The starting design was a 90-residue minibinder, modelled against an Actinomadura protein containing a translation elongation factor EFG/EF2 domain. The structures and the effects on binding described here were all predicted by computation, not measured.

Target sequence: MADLFPDAVRDVRIRYIKNIGSCGPFAIITVDFEPLPDGVTEFDFVNLIDETDLPPEFATAVAEGIRRELLGELDYEWEVPLPQAGPDALAVRVILTEARWHEVDSSEYGFRKAGGLAVRRALEQGAAGRREG

Starting binder sequence: GEEELEELVEELVEEFVEENEEDEDYASLSSSAKSSLISMMRSMARSQIRNGPPGVNYSDLTSLEKKFFKFLYRKFRSRSFRRKLRRRLQ

Co-folded model of the target and the binder:
């Protein structure tokens, strides 16, 4: 079983912002991805951000977006899931380290989409790091 | 070496305890419960220094253990702390 994250990928930053007039979405996140250490057996999500700095529902949305992307459970039929998507892809620890939100423009949808984008960017960053090292 | 590792472990645990000595969950612990928590924290810190993130499921940790997990994570993300670590363990 191939591990999507054989090494940690850190500081994955997504700025999911569509600012046309007063329309959202607005979701800015920074996420770390780590391989599961010995003894960790399933998707493990850690939110480092205090609830006074990020509404908990937005952190939950990030986790769900990541989970859906890893499982290949995408919103639209034209979206192409990752080739490696499936239950085995859930074997990762994800740490939400920073986020920015906007009282008017932010939504659970925006943060869920940001989570999915973070997975894809993390895989790109991880692949680039392995070629260099 | 090994002596520097144990010094770092103790420094991390002592810093956490000082920051949390008035926390109701911590202050209410019996002496034996405090000893058990400190032993767990030492194990987590040692693992973090040697091997990276501790090998435990975050969701299975108690509230205080979760707090220590996050404390370690924030520490080890710090550039200044990582530089100190490299210099002390060279």
């Amino acid at each position: 079983m191939a591990d999507l994250f054989p090494d940690a990928v850190r500081d994955v930053r997504i700025r999911y912002i569509k600012n046309i007039g007063s329309c959202g979405p607005f979701a800015i996140i920074t996420v770390d991805f780590e391989p599961l250490p010995d003894g960790v057996t399933e998707f493990d999500f850690v939110n480092l951000i205090d609830e006074t700095d990020l509404p908990p529902e937005f952190a939950t949305a990030v986790a769900e977006g990541i989970r859906r992307e890893l499982l290949g459970e995408l919103d639209y039929e034209w979206e192409v899931p990752l080739p490696q998507a499936g239950p085995d892809a859930l074997a990762v620890r994800v740490i939400l380290t920073e986020a920015r939100w906007h009282e008017v423009d932010s939504s659970e949808y925006g943060f869920r989409k940001a989570g999915g984008l973070a997975v894809r960017r993390a895989l790109e960053q991880g692949a680039a790091g392995r070629r260099e090292g | 070496g090994e002596e520097e590792l144990e010094e770092l472990v103790e420094e991390l645990v002592e810093e956490f305890v000082e920051e949390n000595e008035e926390d109701e969950d911590y202050a209410s612990l019996s002496s034996s419960a405090k000893s058990s928590l400190i032993s767990m924290m030492r194990s987590m810190a040692r693992s973090q220094i040697r091997n990276g993130p501790p090998g435990v499921n975050y969701s299975d940790l108690t509230s205080l253990e979760k707090k220590f997990f996050k404390f370690l994570y924030r520490k080890f993300r710090s550039r200044s702390f990582r530089r100190k670590l490299r210099r002390r363990l060279q």

The binder met the target's strands and neighbouring loops with a loop of its own and its fourth helix. In the binder's loop, P53 rested against the target's E34 and N57 against its V40. The binder's V56 and Y58 made backbone hydrogen bonds to the target's R93 and D44, respectively, and Y58 also lay against the target's V46.

Along helix 4, F69 covered the target's V46 and R93, while K70 leaned on its L48. Y73 hydrogen-bonded to the target's R10 and D32 and nestled against its L48 and I95. R74 reached the backbone of the target's L48, and R77 formed salt bridges with the target's D11 and D32.

Mutations are written in the binder's numbering. Each mutant was made from, and compared with, the best design up to that point, called the baseline.

## Mutant 1: N57P

The N57P variant was predicted to be about as good a binder as the baseline. The loop asparagine had rested on the target's V40, whereas proline lay against its E42. The binder's S59 gained a backbone hydrogen bond to the target's D44, but the binder's D60 came close to the like-charged target E42. The gain and the repulsion may have cancelled, and the starting design remained the baseline.

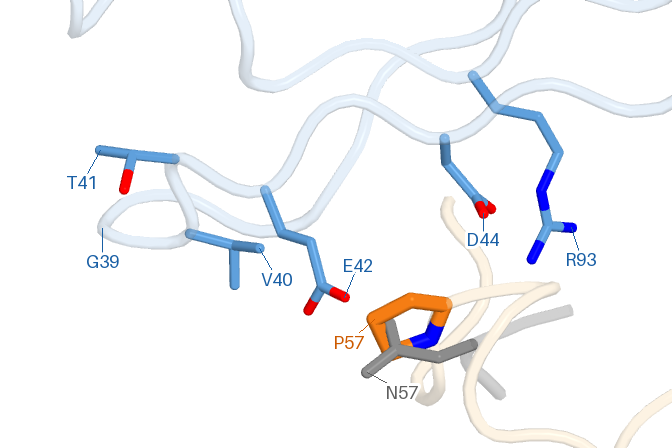
N57P beside the target's V40, E42 and D44, with the old side chain gray, the new one orange and target residues blue. Here and below, any dashes link polar atoms that lie close in one sampled model; only those that persist from model to model count as bonds in the text.

## Mutant 2: R74K

The R74K mutant was expected to bind the target about as avidly as the baseline. On helix 4, arginine's hydrogen bond to the backbone of the target's L48 gave way to simple packing of lysine against that residue. The hydrogen bond therefore seemed dispensable, at least with a long, positive side chain still in place. The mutation was not kept.

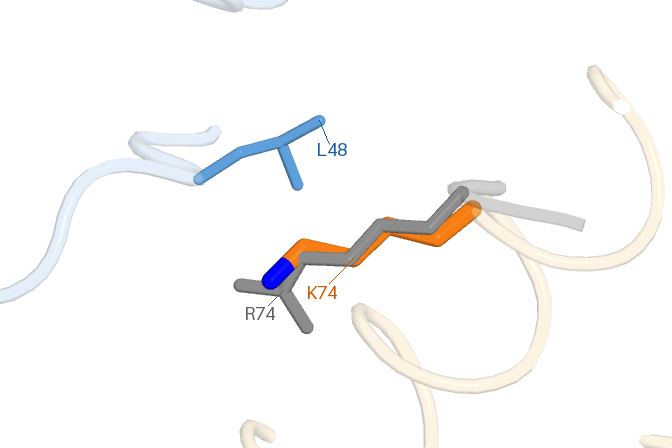
R74K next to the target's L48.

## Mutant 3: P54A

With P54A, the computed affinity for the target stayed about where it was. This loop proline had only grazed the target's P37 and R93, and alanine brushed the same residues along with P35. The binder's P53 picked up a backbone hydrogen bond to the target's R93, without evident benefit. The ring at position 54 apparently contributed little, and the baseline was unchanged.

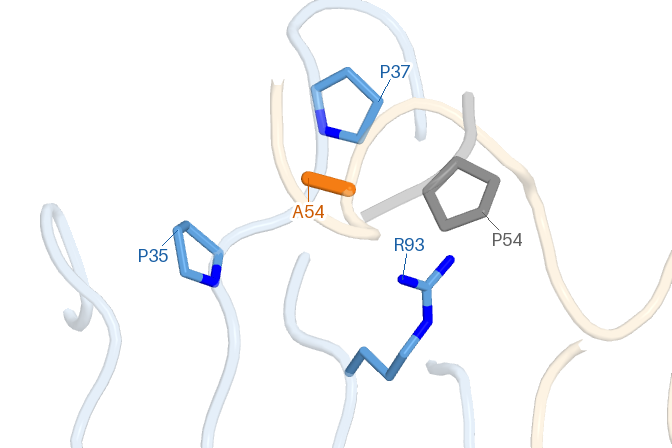
P54A near the target's P35, P37 and R93, with the old binder laid onto the new pose.

## Mutant 4: P54W and G55K

The variant carrying P54W and G55K probably bound about as strongly as the baseline, according to the prediction. Both original loop residues had only skimmed the target. W54 now made a backbone hydrogen bond to the target's R93, and K55 lay against its P37. Extra contact at this edge brought no net gain, although opposing effects of the two mutations could not be excluded. Neither was carried forward.

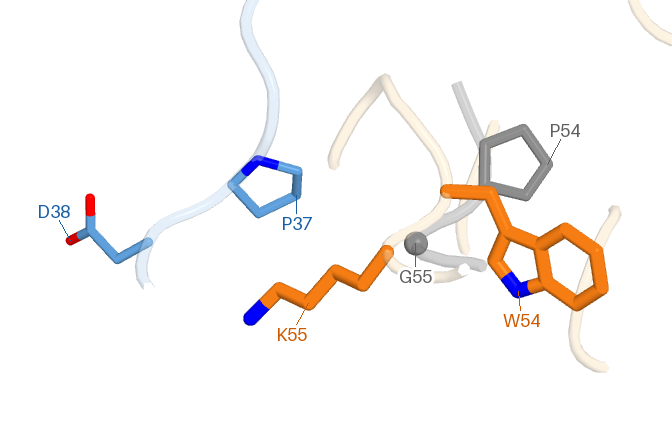
P54W and G55K beside the target's P37 and D38.

## Mutant 5: Q48R

When binding was computed for Q48R, the variant bound more strongly than the baseline. The glutamine, on helix 3, had made no lasting contact with the target. Arginine reached across to form a salt bridge with the target's E34, although this also brought it near the target's positive R10 and R93. The new ion pair seemingly outweighed the repulsion, and this mutant became the baseline.

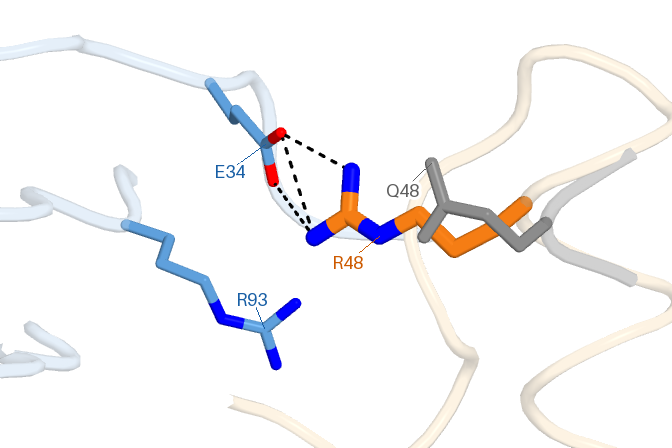
Q48R with the target's E34 and R93.

## Mutant 6: Y73F

The Y73F variant was predicted to be a far worse binder than the baseline. The helix 4 tyrosine had combined hydrophobic contact with the target's L48 and I95 with hydrogen bonds to its R10 and D32. The mutant could not be placed reliably on the target, so its contacts were unknown. Since phenylalanine lacks only the hydroxyl, that group was probably an important anchor. Y73 was retained.

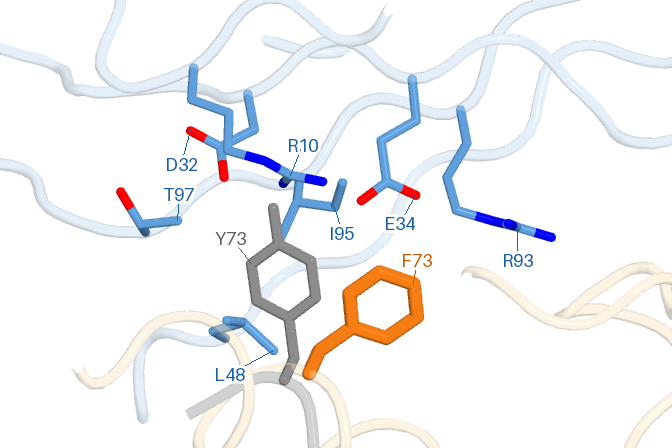
Y73F among the target's R10, D32, L48 and I95.

## Mutant 7: R48K

The R48K mutant was expected to bind far less avidly than the baseline. Arginine had bridged from helix 3 to the target's E34, but with lysine the model found no trustworthy arrangement of the complex. Lysine keeps the charge while losing some reach and the broad hydrogen-bonding guanidinium group, which may matter between the target's R10 and R93. That explanation remained tentative, since the starting glutamine had allowed a pose with no bridge at all. R48 stayed.

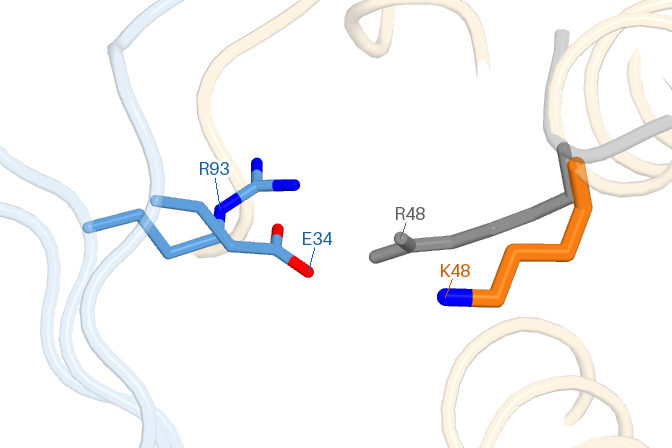
R48K near the target's E34 and R93.

## Mutant 8: N57L

With N57L, the predicted affinity rose sharply. In this baseline, the loop asparagine had only brushed the target's V40, E42, D44 and R93. Leucine settled against the target's L36 and D44, and the binder's P53 gained contact with the target's E34. A branched hydrophobic side chain probably filled a space that neither asparagine nor the earlier proline had used well, helping to seat the loop. N57L joined Q48R in the baseline.

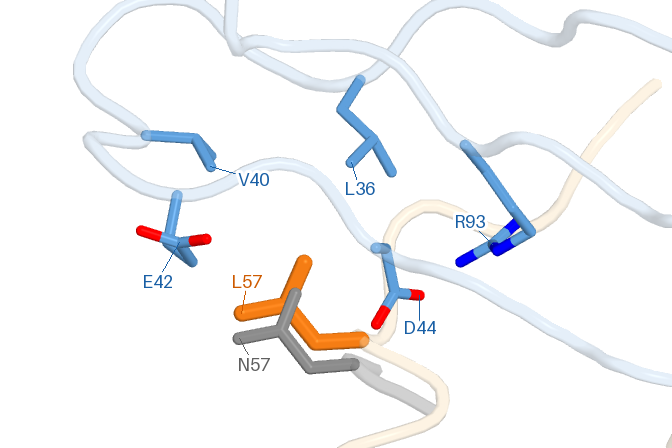
N57L among the target's L36, V40, E42, D44 and R93.

## Mutant 9: R48A and Y58F

The variant with R48A and Y58F probably bound far less strongly, the prediction indicated. Alanine on helix 3 gave up the salt bridge to the target's E34 and made no stable contact in its place. In the loop, F58 kept tyrosine's backbone hydrogen bond to the target's D44 and its packing against V46. The lost bridge was the visible change, but neither mutation was tested alone, so a cost from removing the hydroxyl remained possible. Both were discarded.

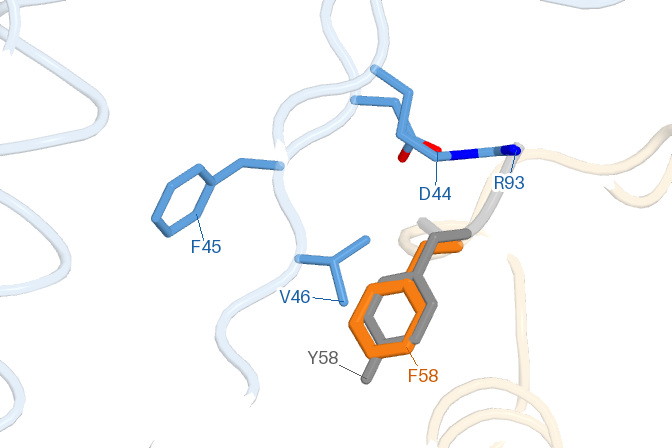
Y58F beside the target's D44, F45, V46 and R93.

## Mutant 10: F69Y

In the assessment of F69Y, modelled binding was much weaker than the baseline's. Like phenylalanine, the tyrosine on helix 4 lay against the target's V46 and R93, and it even added a hydrogen bond to R93. The contacts did not explain the loss. One possibility was that stripping water from a hydroxyl here cost more than the new bond returned. F69 was kept.

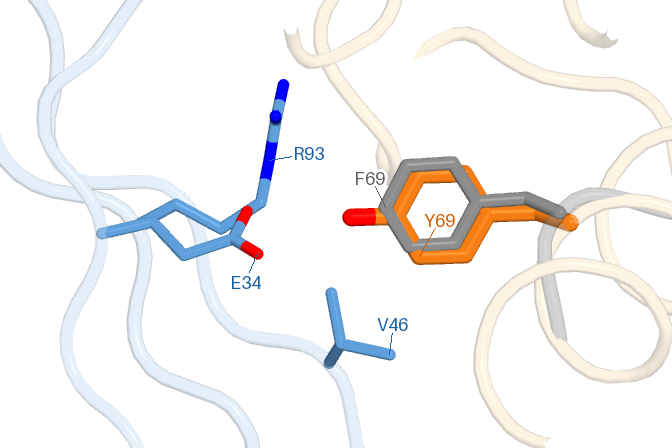
F69Y with the target's E34, V46 and R93.

## Mutant 11: L57A

The L57A variant was a far worse binder than the baseline in the prediction. Alanine touched the target's V40 but lost leucine's contacts with its L36 and D44. The binder's P53 also slipped off the target's E34, while P54 came to rest on the target's P37. This supported the idea that position 57 needed enough hydrophobic bulk to reach the target's L36, and leucine remained.

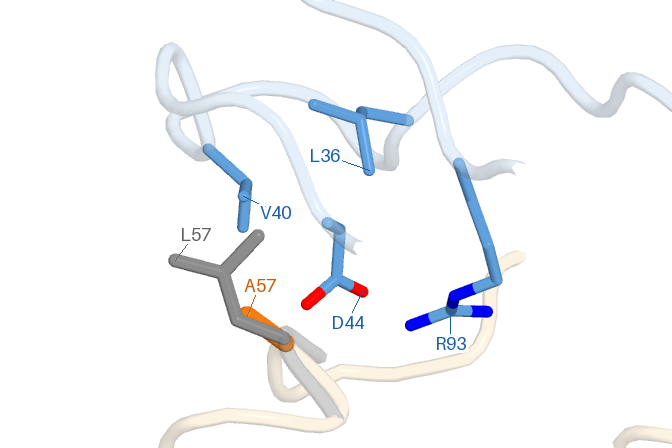
L57A near the target's L36, V40, D44 and R93.

## Mutant 12: P53I and F76Y

The mutant combining P53I and F76Y was expected to bind more avidly than the baseline. In the loop, isoleucine kept proline's contact with the target's E34 and extended it to P35. On helix 4, F76 had had no consistent target contact, and tyrosine just grazed the target's R10. Broader loop packing was a plausible source of the gain, but the credit could not be divided. Both mutations entered the baseline.

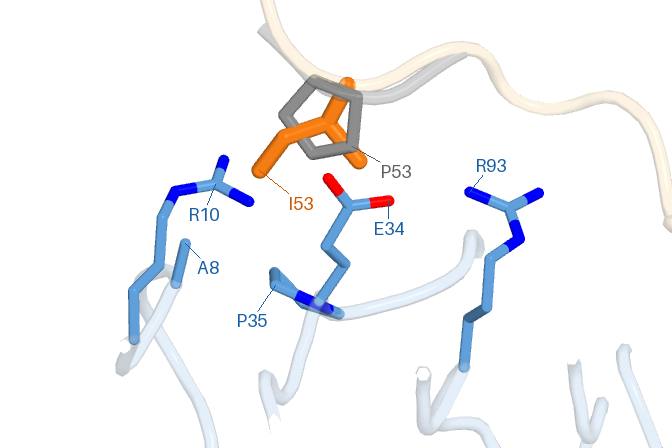
P53I with the target's R10, E34, P35 and R93.

## Mutant 13: R74Y

With R74Y, the computed affinity fell. Tyrosine lay against the target's L48 without arginine's hydrogen bond to its backbone, which the binder's K70 now supplied. In the binder's loop, P54 and S59 lost hydrogen bonds to the target's R93 and D44, and L57 lost contact with the target's L36. Because lysine had been tolerated earlier, the loss of charge or flexibility seemed a likelier cause than the missing arginine bond. The baseline kept R74.

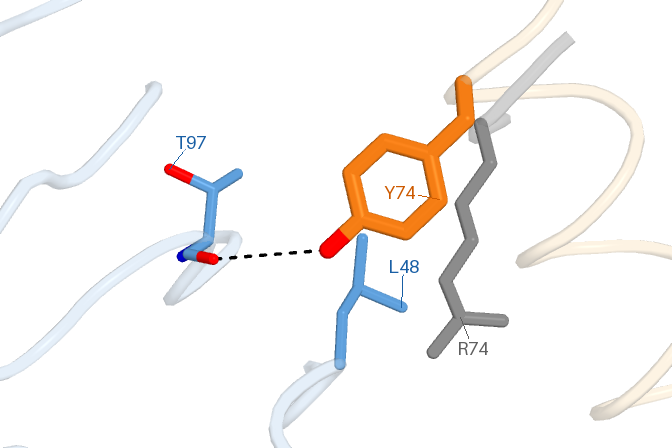
R74Y beside the target's L48 and T97.

## Mutant 14: K70V

The K70V variant was predicted to bind less strongly than the baseline. Lysine had stretched from helix 4 across the target's V46 and L48, whereas valine reached only L48. Lysine's long carbon chain can serve as a hydrophobic surface, and the shorter residue probably covered this patch less well. Valine's poorer fit to a helix or the lost charge may also have contributed. K70 stayed.

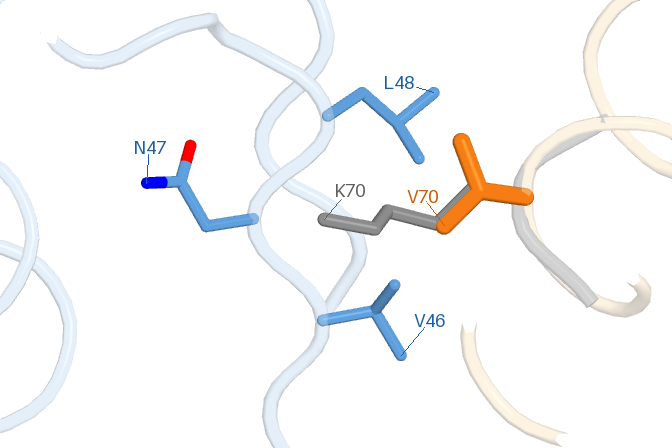
K70V against the target's V46, N47 and L48.

## Mutant 15: R74D

Binding computed for R74D was far weaker than for the baseline. Aspartate scarcely reached the target's L48, and the hydrogen bond to that backbone disappeared. The binder's K70 lost the target's V46, while P54 and S59 again lost their hydrogen bonds to the target's R93 and D44. Taken with lysine and tyrosine, this suggested a preference for a long, positive side chain, with a short acid especially ill-suited to a largely acidic target. The mutation was dropped.

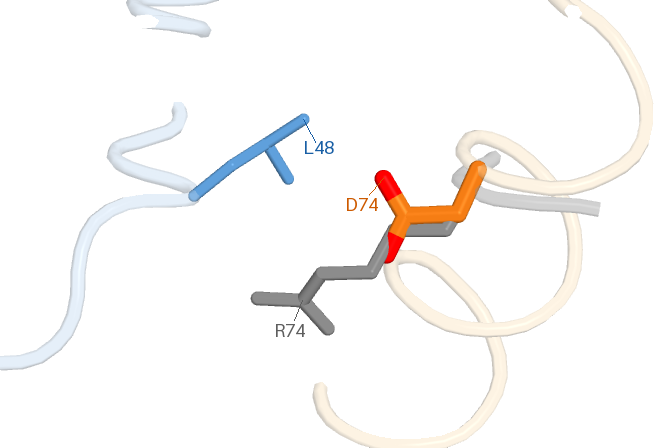
R74D next to the target's L48.

## Mutant 16: P54R

The P54R variant was predicted to be a worse binder than the baseline. Here the loop proline had made a backbone hydrogen bond to the target's R93. Arginine held no steady contact, and the binder's I53 came away from the target's E34. Alanine, and tryptophan alongside G55K, had been tolerated in the starting design, so a positive charge near the target's R93 may have been the trouble, or the altered loop may have become less forgiving. P54 remained.

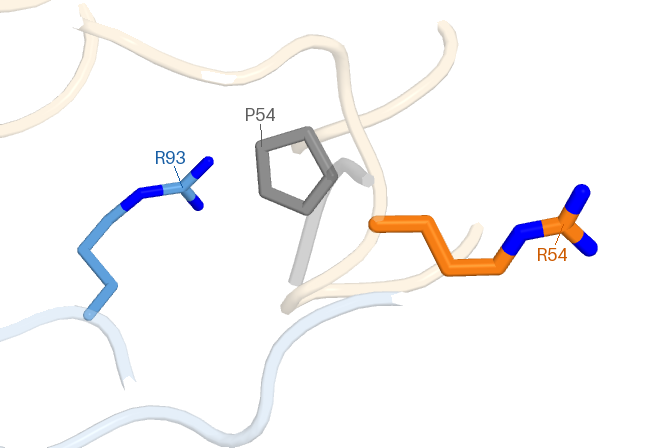
P54R near the target's R93.

## Mutant 17: Y58W

The Y58W mutant was expected to bind much less avidly than the baseline. Tryptophan preserved the backbone hydrogen bond to the target's D44 and the contact with V46, but its loop neighbours suffered. P54 and S59 lost backbone hydrogen bonds to the target's R93 and D44, and L57 left the target's L36. The larger ring probably pushed the loop out of position, and tyrosine was retained.

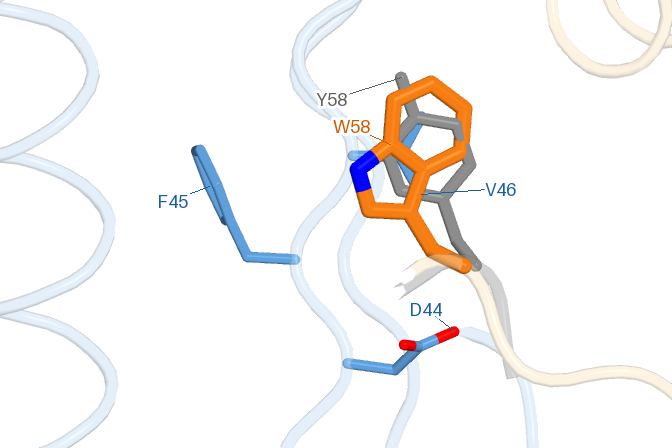
Y58W with the target's D44, F45 and V46.

## Mutant 18: Y73L

With Y73L, the modelled affinity dropped steeply. Leucine still lay against the target's L48 and I95 but could not reproduce tyrosine's hydrogen bonds to its R10 and D32. The binder's P54 and S59 also lost hydrogen bonds to the target's R93 and D44. As with phenylalanine, hydrophobic character alone appeared insufficient at this helix 4 position, and the baseline stood.

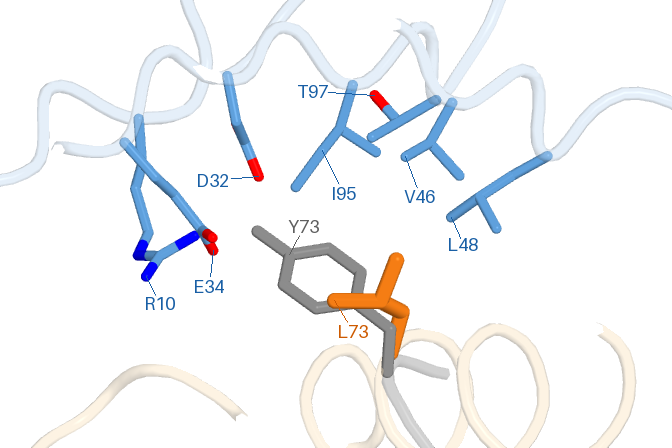
Y73L among the target's R10, D32, L48 and I95.

## Mutant 19: Y73I

The Y73I variant probably bound far less strongly than the baseline, by the computation. Isoleucine likewise kept contact with the target's L48 and I95 while losing the hydrogen bonds to its R10 and D32. The binder's R77 gained a hydrogen bond to the target's T97 and a salt bridge to E98, but the binder's R48 lost its bridge to the target's E34, and P54 its bond to the target's R93. The new contacts apparently could not replace tyrosine's anchoring, so Y73 stayed.

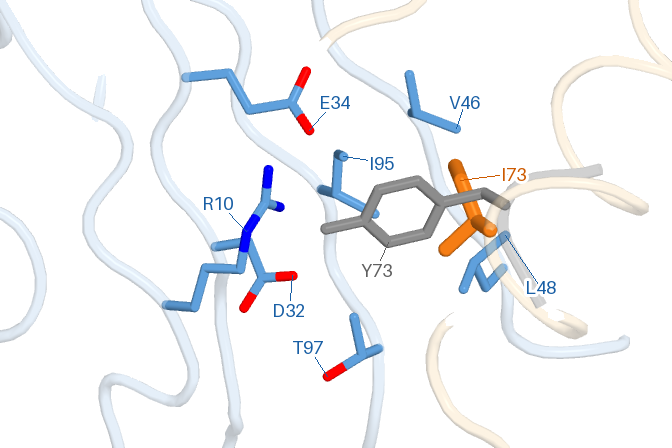
Y73I among the target's R10, D32, L48, I95 and T97.

## The final design

The best design overall was mutant 12, which carried Q48R, P53I, N57L and F76Y. It was predicted to bind far better than the starting design, with a confidently modelled interface.

Final binder sequence: GEEELEELVEELVEEFVEENEEDEDYASLSSSAKSSLISMMRSMARSRIRNGIPGVLYSDLTSLEKKFFKFLYRKYRSRSFRRKLRRRLQ

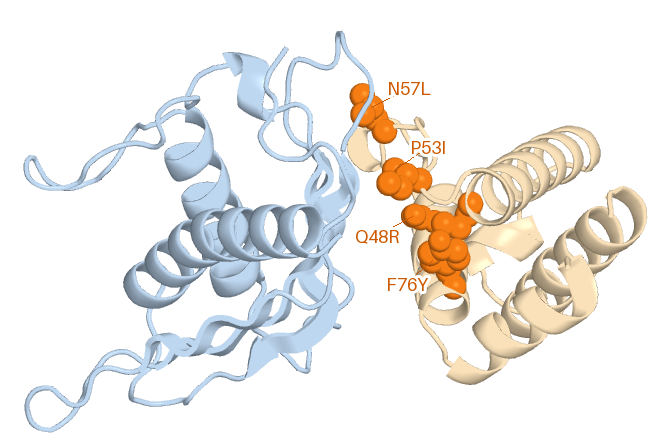
The whole final complex, with the target pale blue, the binder pale orange and the side chains that differ from the start as orange spheres.

## What the target wanted from a binder

On helix 4, the predictions favored tyrosine at position 73, with its ring against the target's L48 and I95 and its hydroxyl available to the target's R10 and D32. They preferred phenylalanine to tyrosine at 69, over the target's V46 and R93, and long, positive side chains at 70 and 74 beside the target's L48. The binder's R77 maintained salt bridges to the target's D11 and D32, though it was never varied. On helix 3, arginine was favored at 48, paired with the target's E34.

In the binder's loop, the predictions favored leucine at 57, against the target's L36, V40 and D44, and tyrosine at 58, over the target's V46. These sat within a stretch held by backbone hydrogen bonds from binder positions 54 and 56 to the target's R93, and from 58 and 59 to its D44. Isoleucine at 53 was supported only together with tyrosine at 76.

The predictions disfavored purely hydrophobic replacements at 73, lysine at 48, arginine at 54, alanine at 57, tryptophan at 58, valine at 70, and tyrosine or especially aspartate at 74. More broadly, they favored side chains that fitted their own site while leaving the loop seated, and an extra hydrogen bond alone was no guarantee of stronger predicted binding.